The starting design was a nanobody (VHH) modelled against small ribosomal subunit protein uS19c, where it lay across a set of strands and reached the neighboring loops and a helical patch, using its framework as well as CDR2 and CDR3.

Target sequence: MARSSKRGPFVANHLIREIRNLNIQKKRKLITTWSRASAIVPIMIGHTIAVHNGREHLPIYVTDRMVGHKLGEFVPTRNFRGHAKSDKGSRR

Starting nanobody sequence: QLQLVESGGGLVQAGGSMRLSCAASGSIAGYPMGWHRQAPGKQRELVAAIVGDETVYDDSVKGRFTISRDNTKNTVYLQMNSLKVEDTAVYYCARHEPGIGGKSYWGQGTQVTVSS

Predicted starting complex, target first:
């Protein structure tokens, strides 16, 4: 619904806080999260975030082209069921 | 088919050092590479990752472990210093593909046992 613009993209509060602190300190460390539903926002660019795939945390390196996607899109679950590679016309 | 082979594991005294190697059958340049470990009865955890020249570490190993790569040998290393009994685990090397739906390639693992 277009009129829901007052709600910004969901980002887990602990993730935002940790990234902002690291950016202020100009430091890198492995950021671990279970929040597959968190949107990728610009302050995350250049960070490595370990995202849970249902079994383990896998590292993703955040680039500007990833902004607007959700973290979970980049770490498939253990039983990948999408047809994105074999059937590009079926995008959801 | 990319193959990853870990080596360098074994038995070491607490406080000691050990270096793991991960030889890849293909290019590792430009790919996120990681060292993961799985202790008995625990889930596999990421301990270190390298993307290009950028390295990141889990808090439990920061300051003691160093990940590095040699792209001319297609090899990733994990230097482990000041080893503790809690570092005992099977250590896995992985190459992680970027992008939506990215695939990970795993080695078979090498056992590291730290004795007190």
């Amino acid at each position: 619904m277009a009129r829901s613009s007052k709600r910004g993209p969901f980002v887990a509060n602990h993730l935002i806080r940790e990234i902002r602190n690291l950016n202020i300190q100009k430091k890198r460390k492995l950021i671990t999260t279970w929040s597959r539903a968190s949107a990728i926002v610009p302050i995350m660019i250049g960070h490595t975030i370990a995202v849970h795939n249902g079994r383990e945390h896998l590292p993703i390196y955040v680039t500007d082209r990833m902004v607007g996607h959700k973290l979970g899109e980049f770490v498939p679950t253990r039983n990948f069921r999408g047809h994105a590679k074999s059937d590009k016309g079926s995008r959801r | 088919q990319l193959q990853l082979v870990e080596s360098g594991g074994g038995l070491v005294q607490a406080g000691g050092s050990m270096r793991l190697s991960c030889a890849a059958s293909g290019s590792i340049a430009g790919y996120p590479m990681g060292w993961h470990r799985q202790a008995p009865g625990k889930q596999r955890e990421l301990v270190a990752a390298i993307v290009g020249d950028e390295t990141v570490y889990d808090d439990s190993v920061k300051g003691r472990f160093t990940i590095s790569r040699d792209n001319t040998k297609n090899t990733v290393y994990l230097q482990m210093n000041s080893l503790k009994v809690e570092d005992t685990a099977v250590y896995y090397c992985a190459r992680h593909e970027p992008g939506i739906g990215g695939k990970s390639y795993w080695g078979q693992g090498t056992q590291v046992t730290v004795s007190s």

Residues are numbered sequentially along each chain, without an antibody numbering scheme. The target's strand residue Pro59 sat against the binder's Leu46, Ala49 and His96. In CDR2, Val51 touched target Tyr61, and Val56 rested on target Lys29, Leu30 and Thr48. The binder's Arg44, Glu54 and Asp59 formed salt bridges with the target's Glu56, Arg28 and Lys29, respectively. In CDR3, Ile100 met target Phe74 and Gly101 shared a backbone hydrogen bond with target Glu73, while framework Trp106 covered target Glu56 and Leu58.

All structures and the effect of every change were predicted by computation, and none was measured.

The first mutant, P32I in CDR1, had a strongly positive predicted effect. The proline had made no steady contact with the target, whereas the isoleucine lay against the target's Pro59, Ile60 and Tyr61. A branched hydrocarbon side chain suits this largely nonpolar stretch of strand, and burying it probably explained the gain, even though binder Ala49 lost its contact with Pro59. This mutant became the working design.

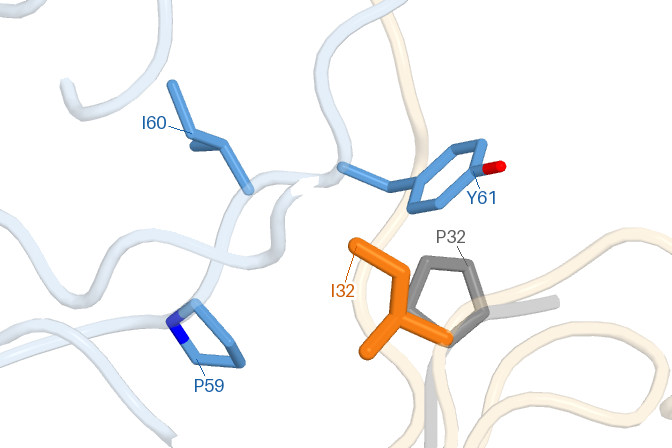
Close-up of P32I, with the old side chain in gray, the new one in orange, and target Pro59, Ile60 and Tyr61 in blue. These views use one predicted model apiece and draw its polar contacts as dashes; the discussion ignores those that don't recur across predictions.

In CDR3, I100P was computed to be unfavorable. In the working design Ile100 reached the target's His69, Glu73 and Phe74, but proline kept only Phe74. Its ring folds back onto the backbone and restricts the loop, so shorter reach, altered loop geometry or both may have been responsible. Ile100 stayed.

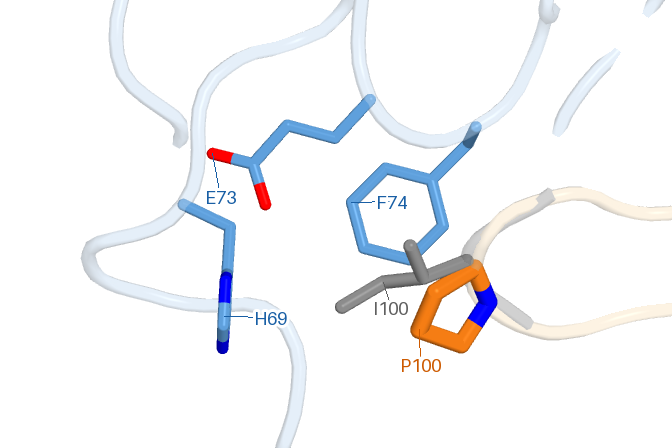
I100P beside the target's His69, Glu73 and Phe74.

H96D, also in CDR3, was predicted to diminish binding sharply. His96 had rested on target Pro59, and with aspartate there the nanobody could not be placed on the target with any confidence. There were thus no reliable new contacts to read, although a short, charged side chain would plausibly be costly to bury against a proline ring. The change was dropped.

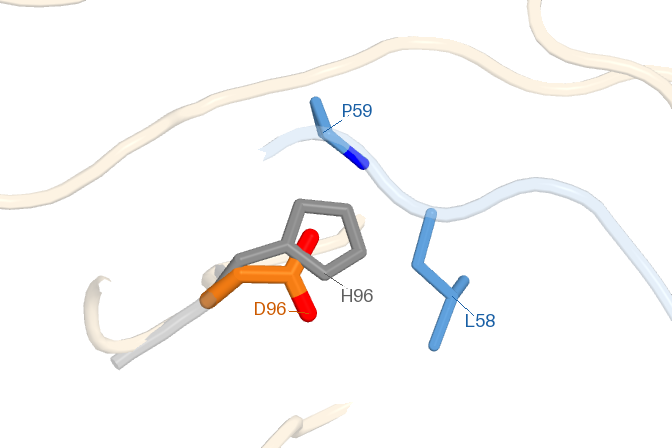
H96D laid onto the working design's pose, with target Leu58 and Pro59.

With H96F at the same position, the predicted effect was negative, though less severe. Phenylalanine kept the contact with target Pro59 and added Leu58. Elsewhere, binder His36 gained a hydrogen bond to the backbone of target His57, and binder Ala49 touched Pro59 again. These added contacts did not explain the setback; histidine's smaller, polar ring may simply have fitted the site better. His96 was retained.

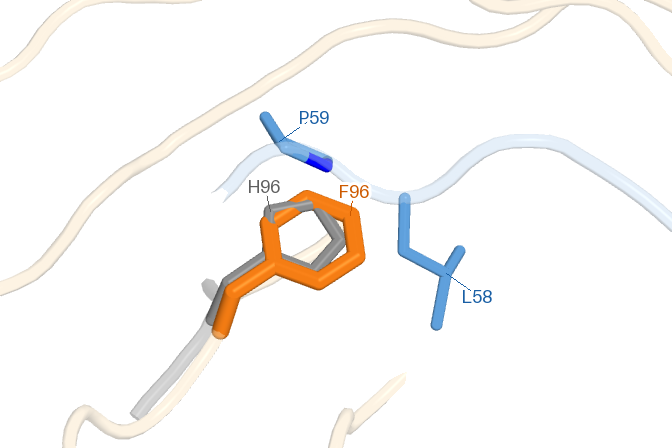
H96F next to Leu58 and Pro59 of the target.

The CDR2 change V56F was computed to be unfavorable. Valine had sat against the target's Lys29, Leu30 and Thr48, where a loop lies beside a strand, and phenylalanine kept these partners while extending to Arg28. The contacts gave no clear reason why the larger ring fared worse, and the working design kept Val56.

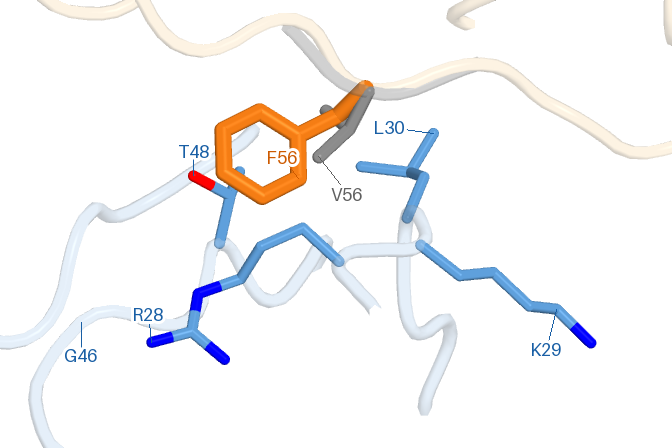
V56F among target residues Arg28, Lys29, Leu30, Gly46 and Thr48.

One position earlier in CDR2, T55G was predicted to boost binding. Neither threonine nor glycine made steady contact with the target, and the only contact gained was between binder Ala49 and target Pro59. The benefit was therefore probably indirect: glycine allows backbone angles that a branched residue disfavors, which may have let CDR2 settle more comfortably. The working design now carried P32I/T55G.

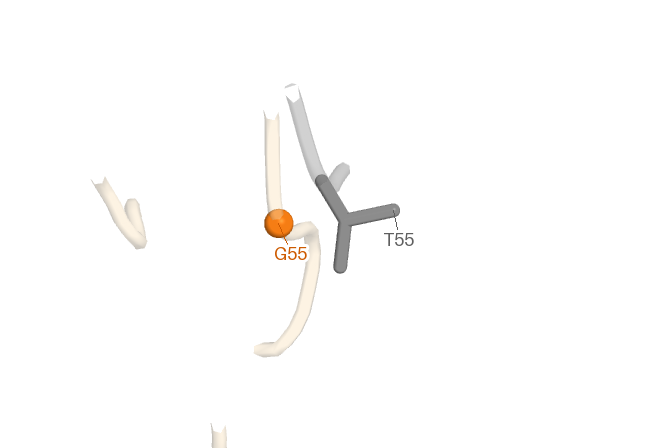
The site of T55G, with no target residue near enough to be drawn.

Back in CDR1, I32R had a strongly negative predicted effect. Isoleucine had covered the target's Pro59, Ile60 and Tyr61, while the arginine mutant yielded no dependable binding arrangement. A long, positively charged side chain is presumably a poor match for that nonpolar surface, which agreed with the earlier gain from isoleucine over proline. Ile32 remained.

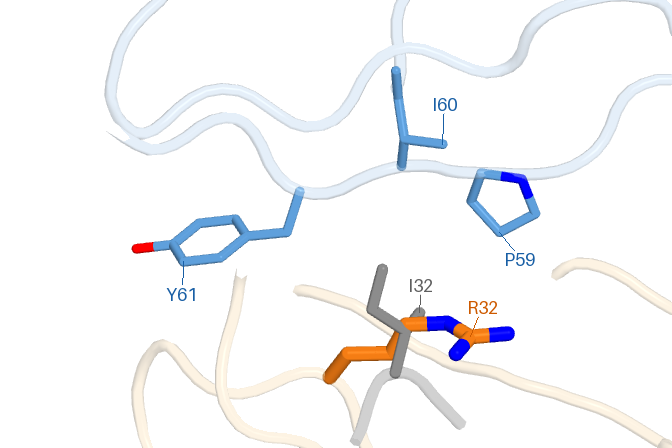
I32R with the target's Pro59, Ile60 and Tyr61.

E54Q in CDR2 left predicted binding about the same. By this stage Glu54 lay against target Arg28 without the salt bridge seen in the starting design, and glutamine made the same kind of contact. The two side chains are similar in shape, so the result suggested that the negative charge contributed little here. The change was not adopted.

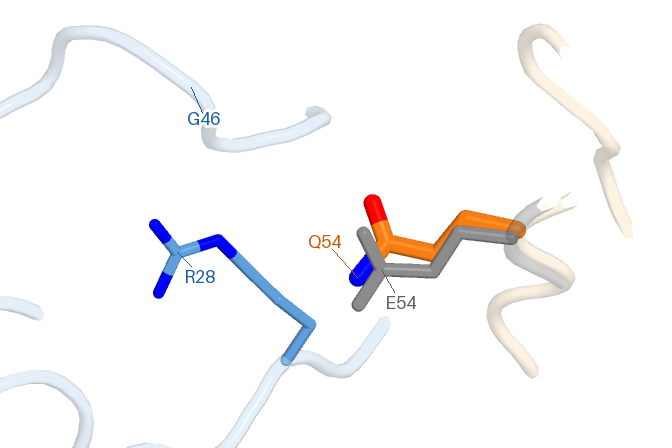
E54Q near target Arg28 and Gly46.

A49F, another CDR2 change, was computed to be highly unfavorable. Alanine's methyl group had touched target Pro59, and the phenyl ring reached Leu30 and Thr48 as well. The binder's Leu46 and Val56 already occupied that part of the target surface, so a likely reading was that the ring crowded a space suited to a small residue. Ala49 was kept.

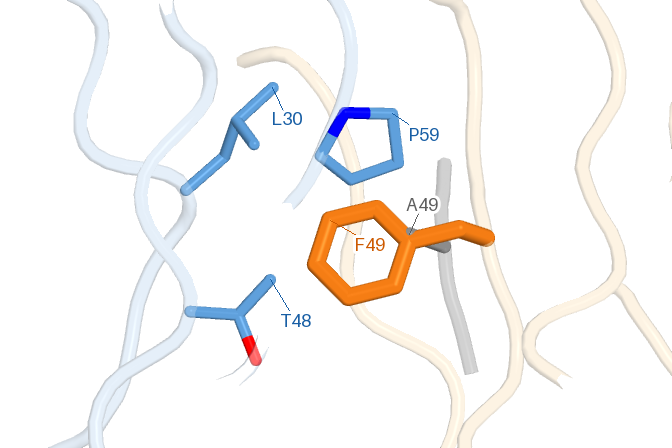
A49F alongside the target's Leu30, Thr48 and Pro59.

The predicted effect of I100H in CDR3 was neutral. Like isoleucine, histidine lay against the target's helical Glu73 and Phe74, and it added a hydrogen bond to the Glu73 backbone. However, binder Gly101 lost its own backbone bond to Glu73, and binder Ala49 came away from target Pro59. Trading one hydrogen bond for another may have left little net difference, and Ile100 stayed in place.

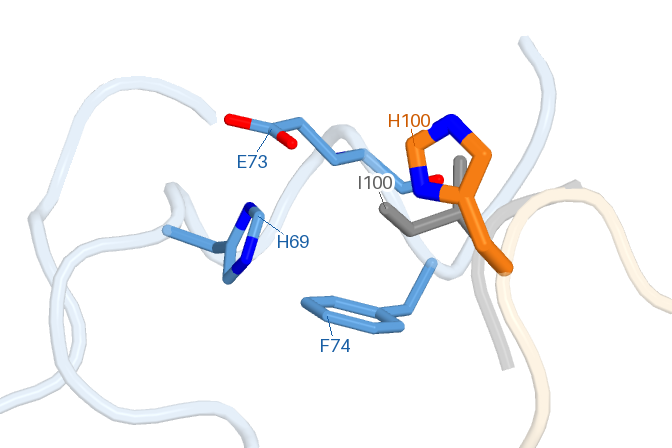
I100H with target His69, Glu73 and Phe74.

P98N, in the same loop, was computed to be favorable. Proline had no lasting contact with the target, whereas asparagine rested against target Tyr61 and formed a hydrogen bond to its backbone. A small amide is well suited to pairing with the exposed backbone of a strand, and this apparently outweighed the loss of contacts between binder Ala49 and target Pro59 and between binder Ile100 and target Glu73. Removing the proline may also have relaxed the loop. The working design became P32I/T55G/P98N.

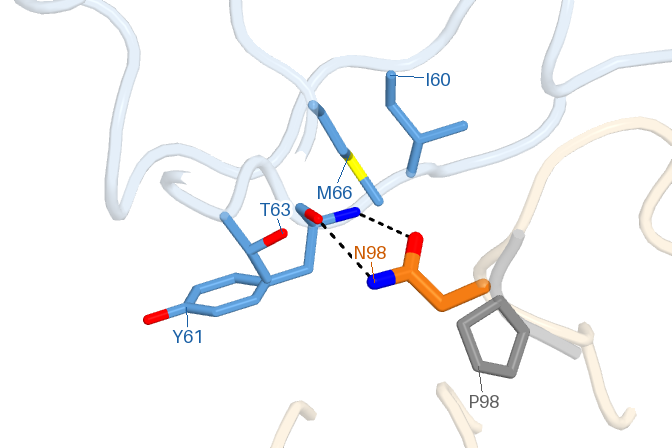
P98N and the surrounding target residues Ile60, Tyr61, Thr63 and Met66.

In CDR2, E54P made no appreciable difference to predicted binding. Glutamate had leaned on target Arg28, and proline had no steady partner on the target. That the contact could disappear without a clear penalty suggested that position 54 carried little of the interface. The working design was unchanged.

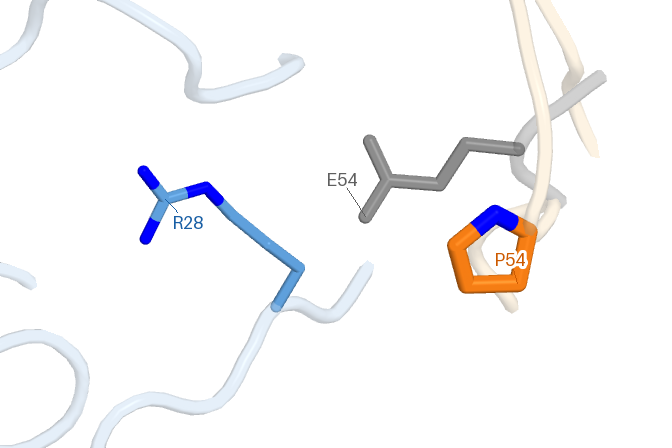
E54P shown with Arg28 of the target.

Y57F, further along CDR2, was computed to be neutral. Both tyrosine and phenylalanine formed a hydrogen bond from their backbone to that of target Leu30. Such a bond does not involve the tyrosine hydroxyl, which was probably why removing the group mattered so little. Tyr57 was retained.

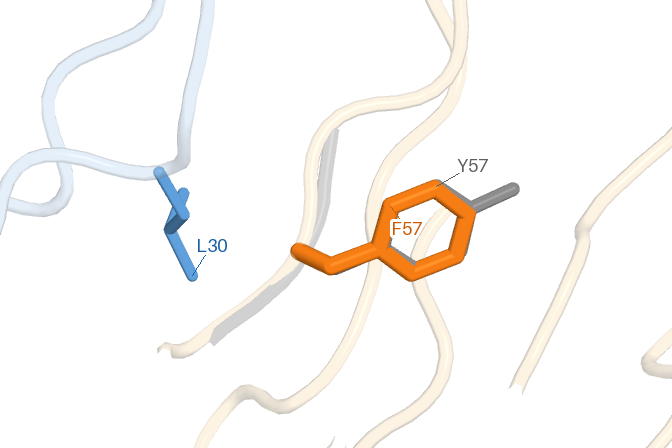
Y57F beside target Leu30.

Predicted binding stayed about level with V56Y. Valine by now touched the target's Arg28, Lys29, Leu30 and Thr48, and tyrosine did likewise. Around it, binder Ala49 regained target Pro59, but the binder lost the contact of Glu54 with Arg28, the backbone bond of Tyr57 with Leu30 and the salt bridge of Asp59 with Lys29. The contacts did not explain why tyrosine was tolerated when phenylalanine, tried on an earlier working design, was not. Neither ring improved on Val56, which stayed.

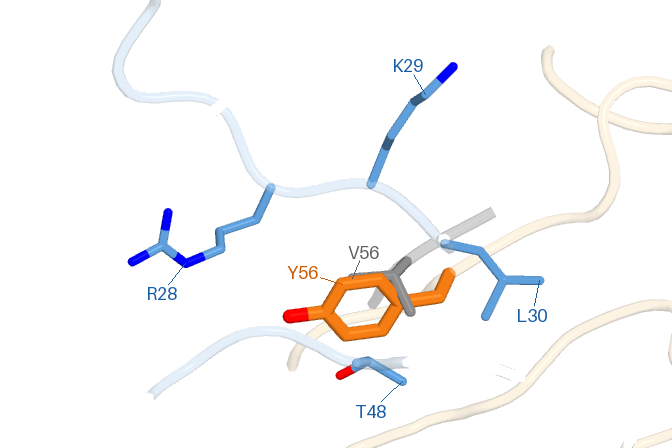
V56Y against the target's Arg28, Lys29, Leu30 and Thr48.

N98Y in CDR3 was predicted to diminish binding. Tyrosine still lay against target Tyr61, but the hydrogen bond that asparagine had made to that residue's backbone was gone. Since proline and tyrosine both lacked this bond and both fared worse than asparagine, the polar interaction seemed to be what mattered at this position. Asn98 was kept.

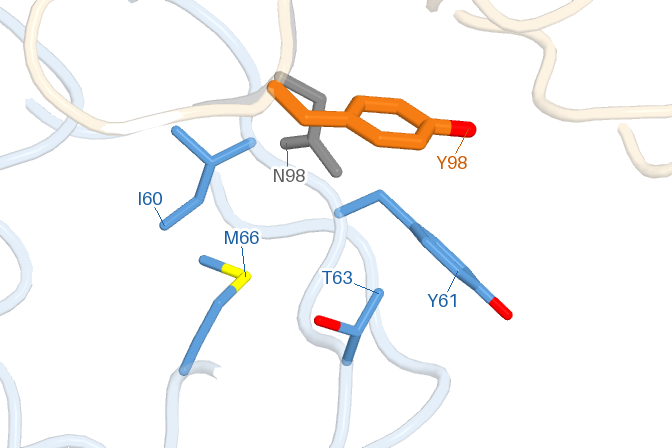
N98Y with target Ile60, Tyr61, Thr63 and Met66.

At the neighboring position, G99I had essentially no predicted effect. Glycine had only grazed target Phe74, and isoleucine merely brushed Glu73 and Phe74, although binder Ile100 recovered its contact with Glu73. The added side chain apparently found too little surface to bury, and it was not carried forward.

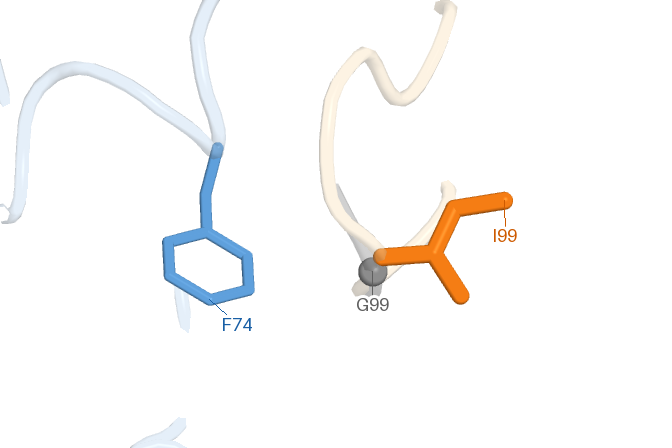
G99I near the target's Phe74.

E54L in CDR2 was computed to be neither favorable nor unfavorable. Leucine lay against target Arg28 as glutamate had done. Arginine has a hydrocarbon stem that can accept a nonpolar neighbor, but the swap brought no evident advantage, again pointing to a permissive position. Glu54 remained.

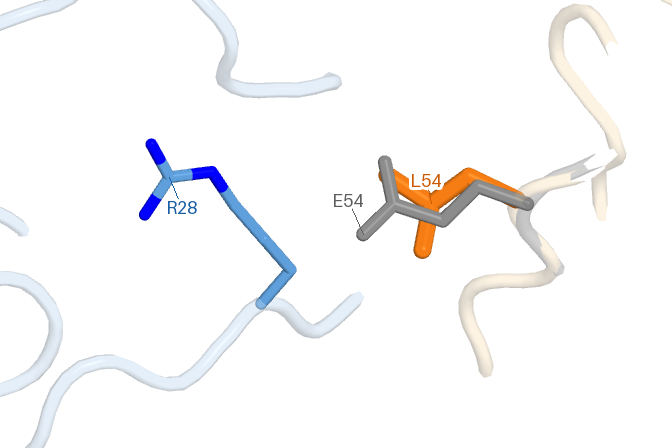
E54L next to target Arg28.

For S104Y, toward the end of CDR3, the predicted effect was negative. Serine had made only glancing contact with target Leu58, while tyrosine settled against it. The fuller contact did not account for the result, though a bulky ring might have been awkward near binder Trp106, which also used Leu58. The working design kept Ser104.

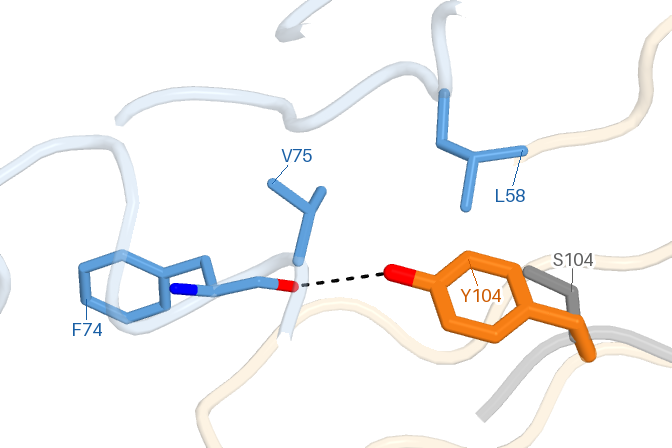
S104Y with Leu58, Phe74 and Val75 of the target.

E54Q was tried again, now with P98N present, and its predicted effect was negligible. Glutamine and glutamate both rested on target Arg28, as they had in the earlier comparison, so the charge appeared dispensable in this background too. The change was not taken up.

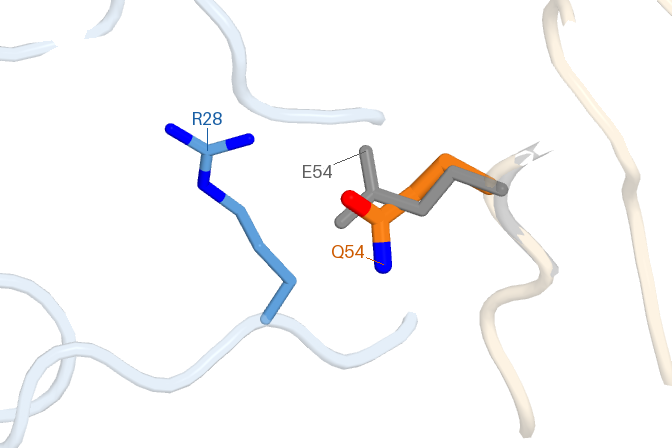
E54Q in the design carrying P98N, shown with target Arg28.

The best design overall was P32I/T55G/P98N, which was computed to be far more favorable than the starting design and had a confidently predicted interface.

Final nanobody sequence: QLQLVESGGGLVQAGGSMRLSCAASGSIAGYIMGWHRQAPGKQRELVAAIVGDEGVYDDSVKGRFTISRDNTKNTVYLQMNSLKVEDTAVYYCARHENGIGGKSYWGQGTQVTVSS

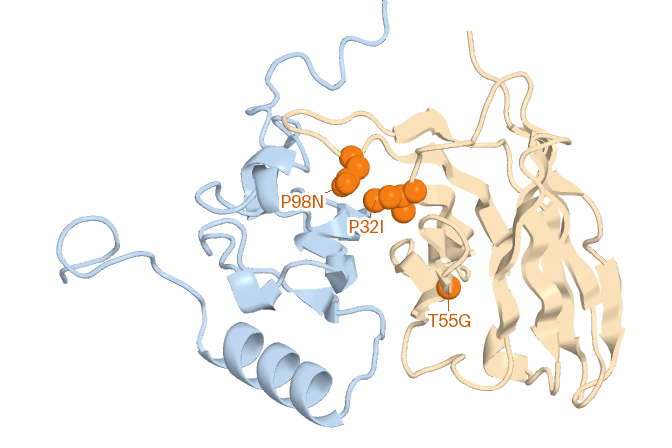
The whole final complex, with the target in pale blue, the binder in pale orange and the side chains that differ from the start (P32I/T55G/P98N) as orange spheres.

Taken together, the predictions favored a binder that covered the target's strand from Leu58 to Tyr61 with closely fitting side chains. That meant a branched hydrophobic isoleucine at binder position 32, a small alanine at 49, histidine at 96 against target Pro59, and asparagine at 98 to hydrogen bond with the backbone of target Tyr61. The binder's Leu46, Val51 and Trp106 completed this cover, and its Arg44 and Asp59 formed salt bridges with target Glu56 and Lys29, although none of these was varied.

Around that center, the predictions favored keeping a compact valine at binder position 56 against the target's Arg28 to Leu30 loop, with glycine beside it at 55. At binder position 100, either isoleucine or histidine served against target Phe74. The binder's Tyr57 and Gly101 bonded through their backbones to target Leu30 and Glu73, while binder position 54 accepted every replacement tried and position 99 tolerated isoleucine.

The changes most strongly disfavored were charged residues facing the central strand, namely arginine at binder position 32 and aspartate at 96, and a bulky ring at 49. Proline was a poorer choice at 32, 98 and 100, as were phenylalanine at 56 or 96 and tyrosine at 98 or 104. Several of those aromatic residues touched more of the target and still diminished predicted binding, so the models favored side chains matched in size and polarity to each site over those that simply added contact.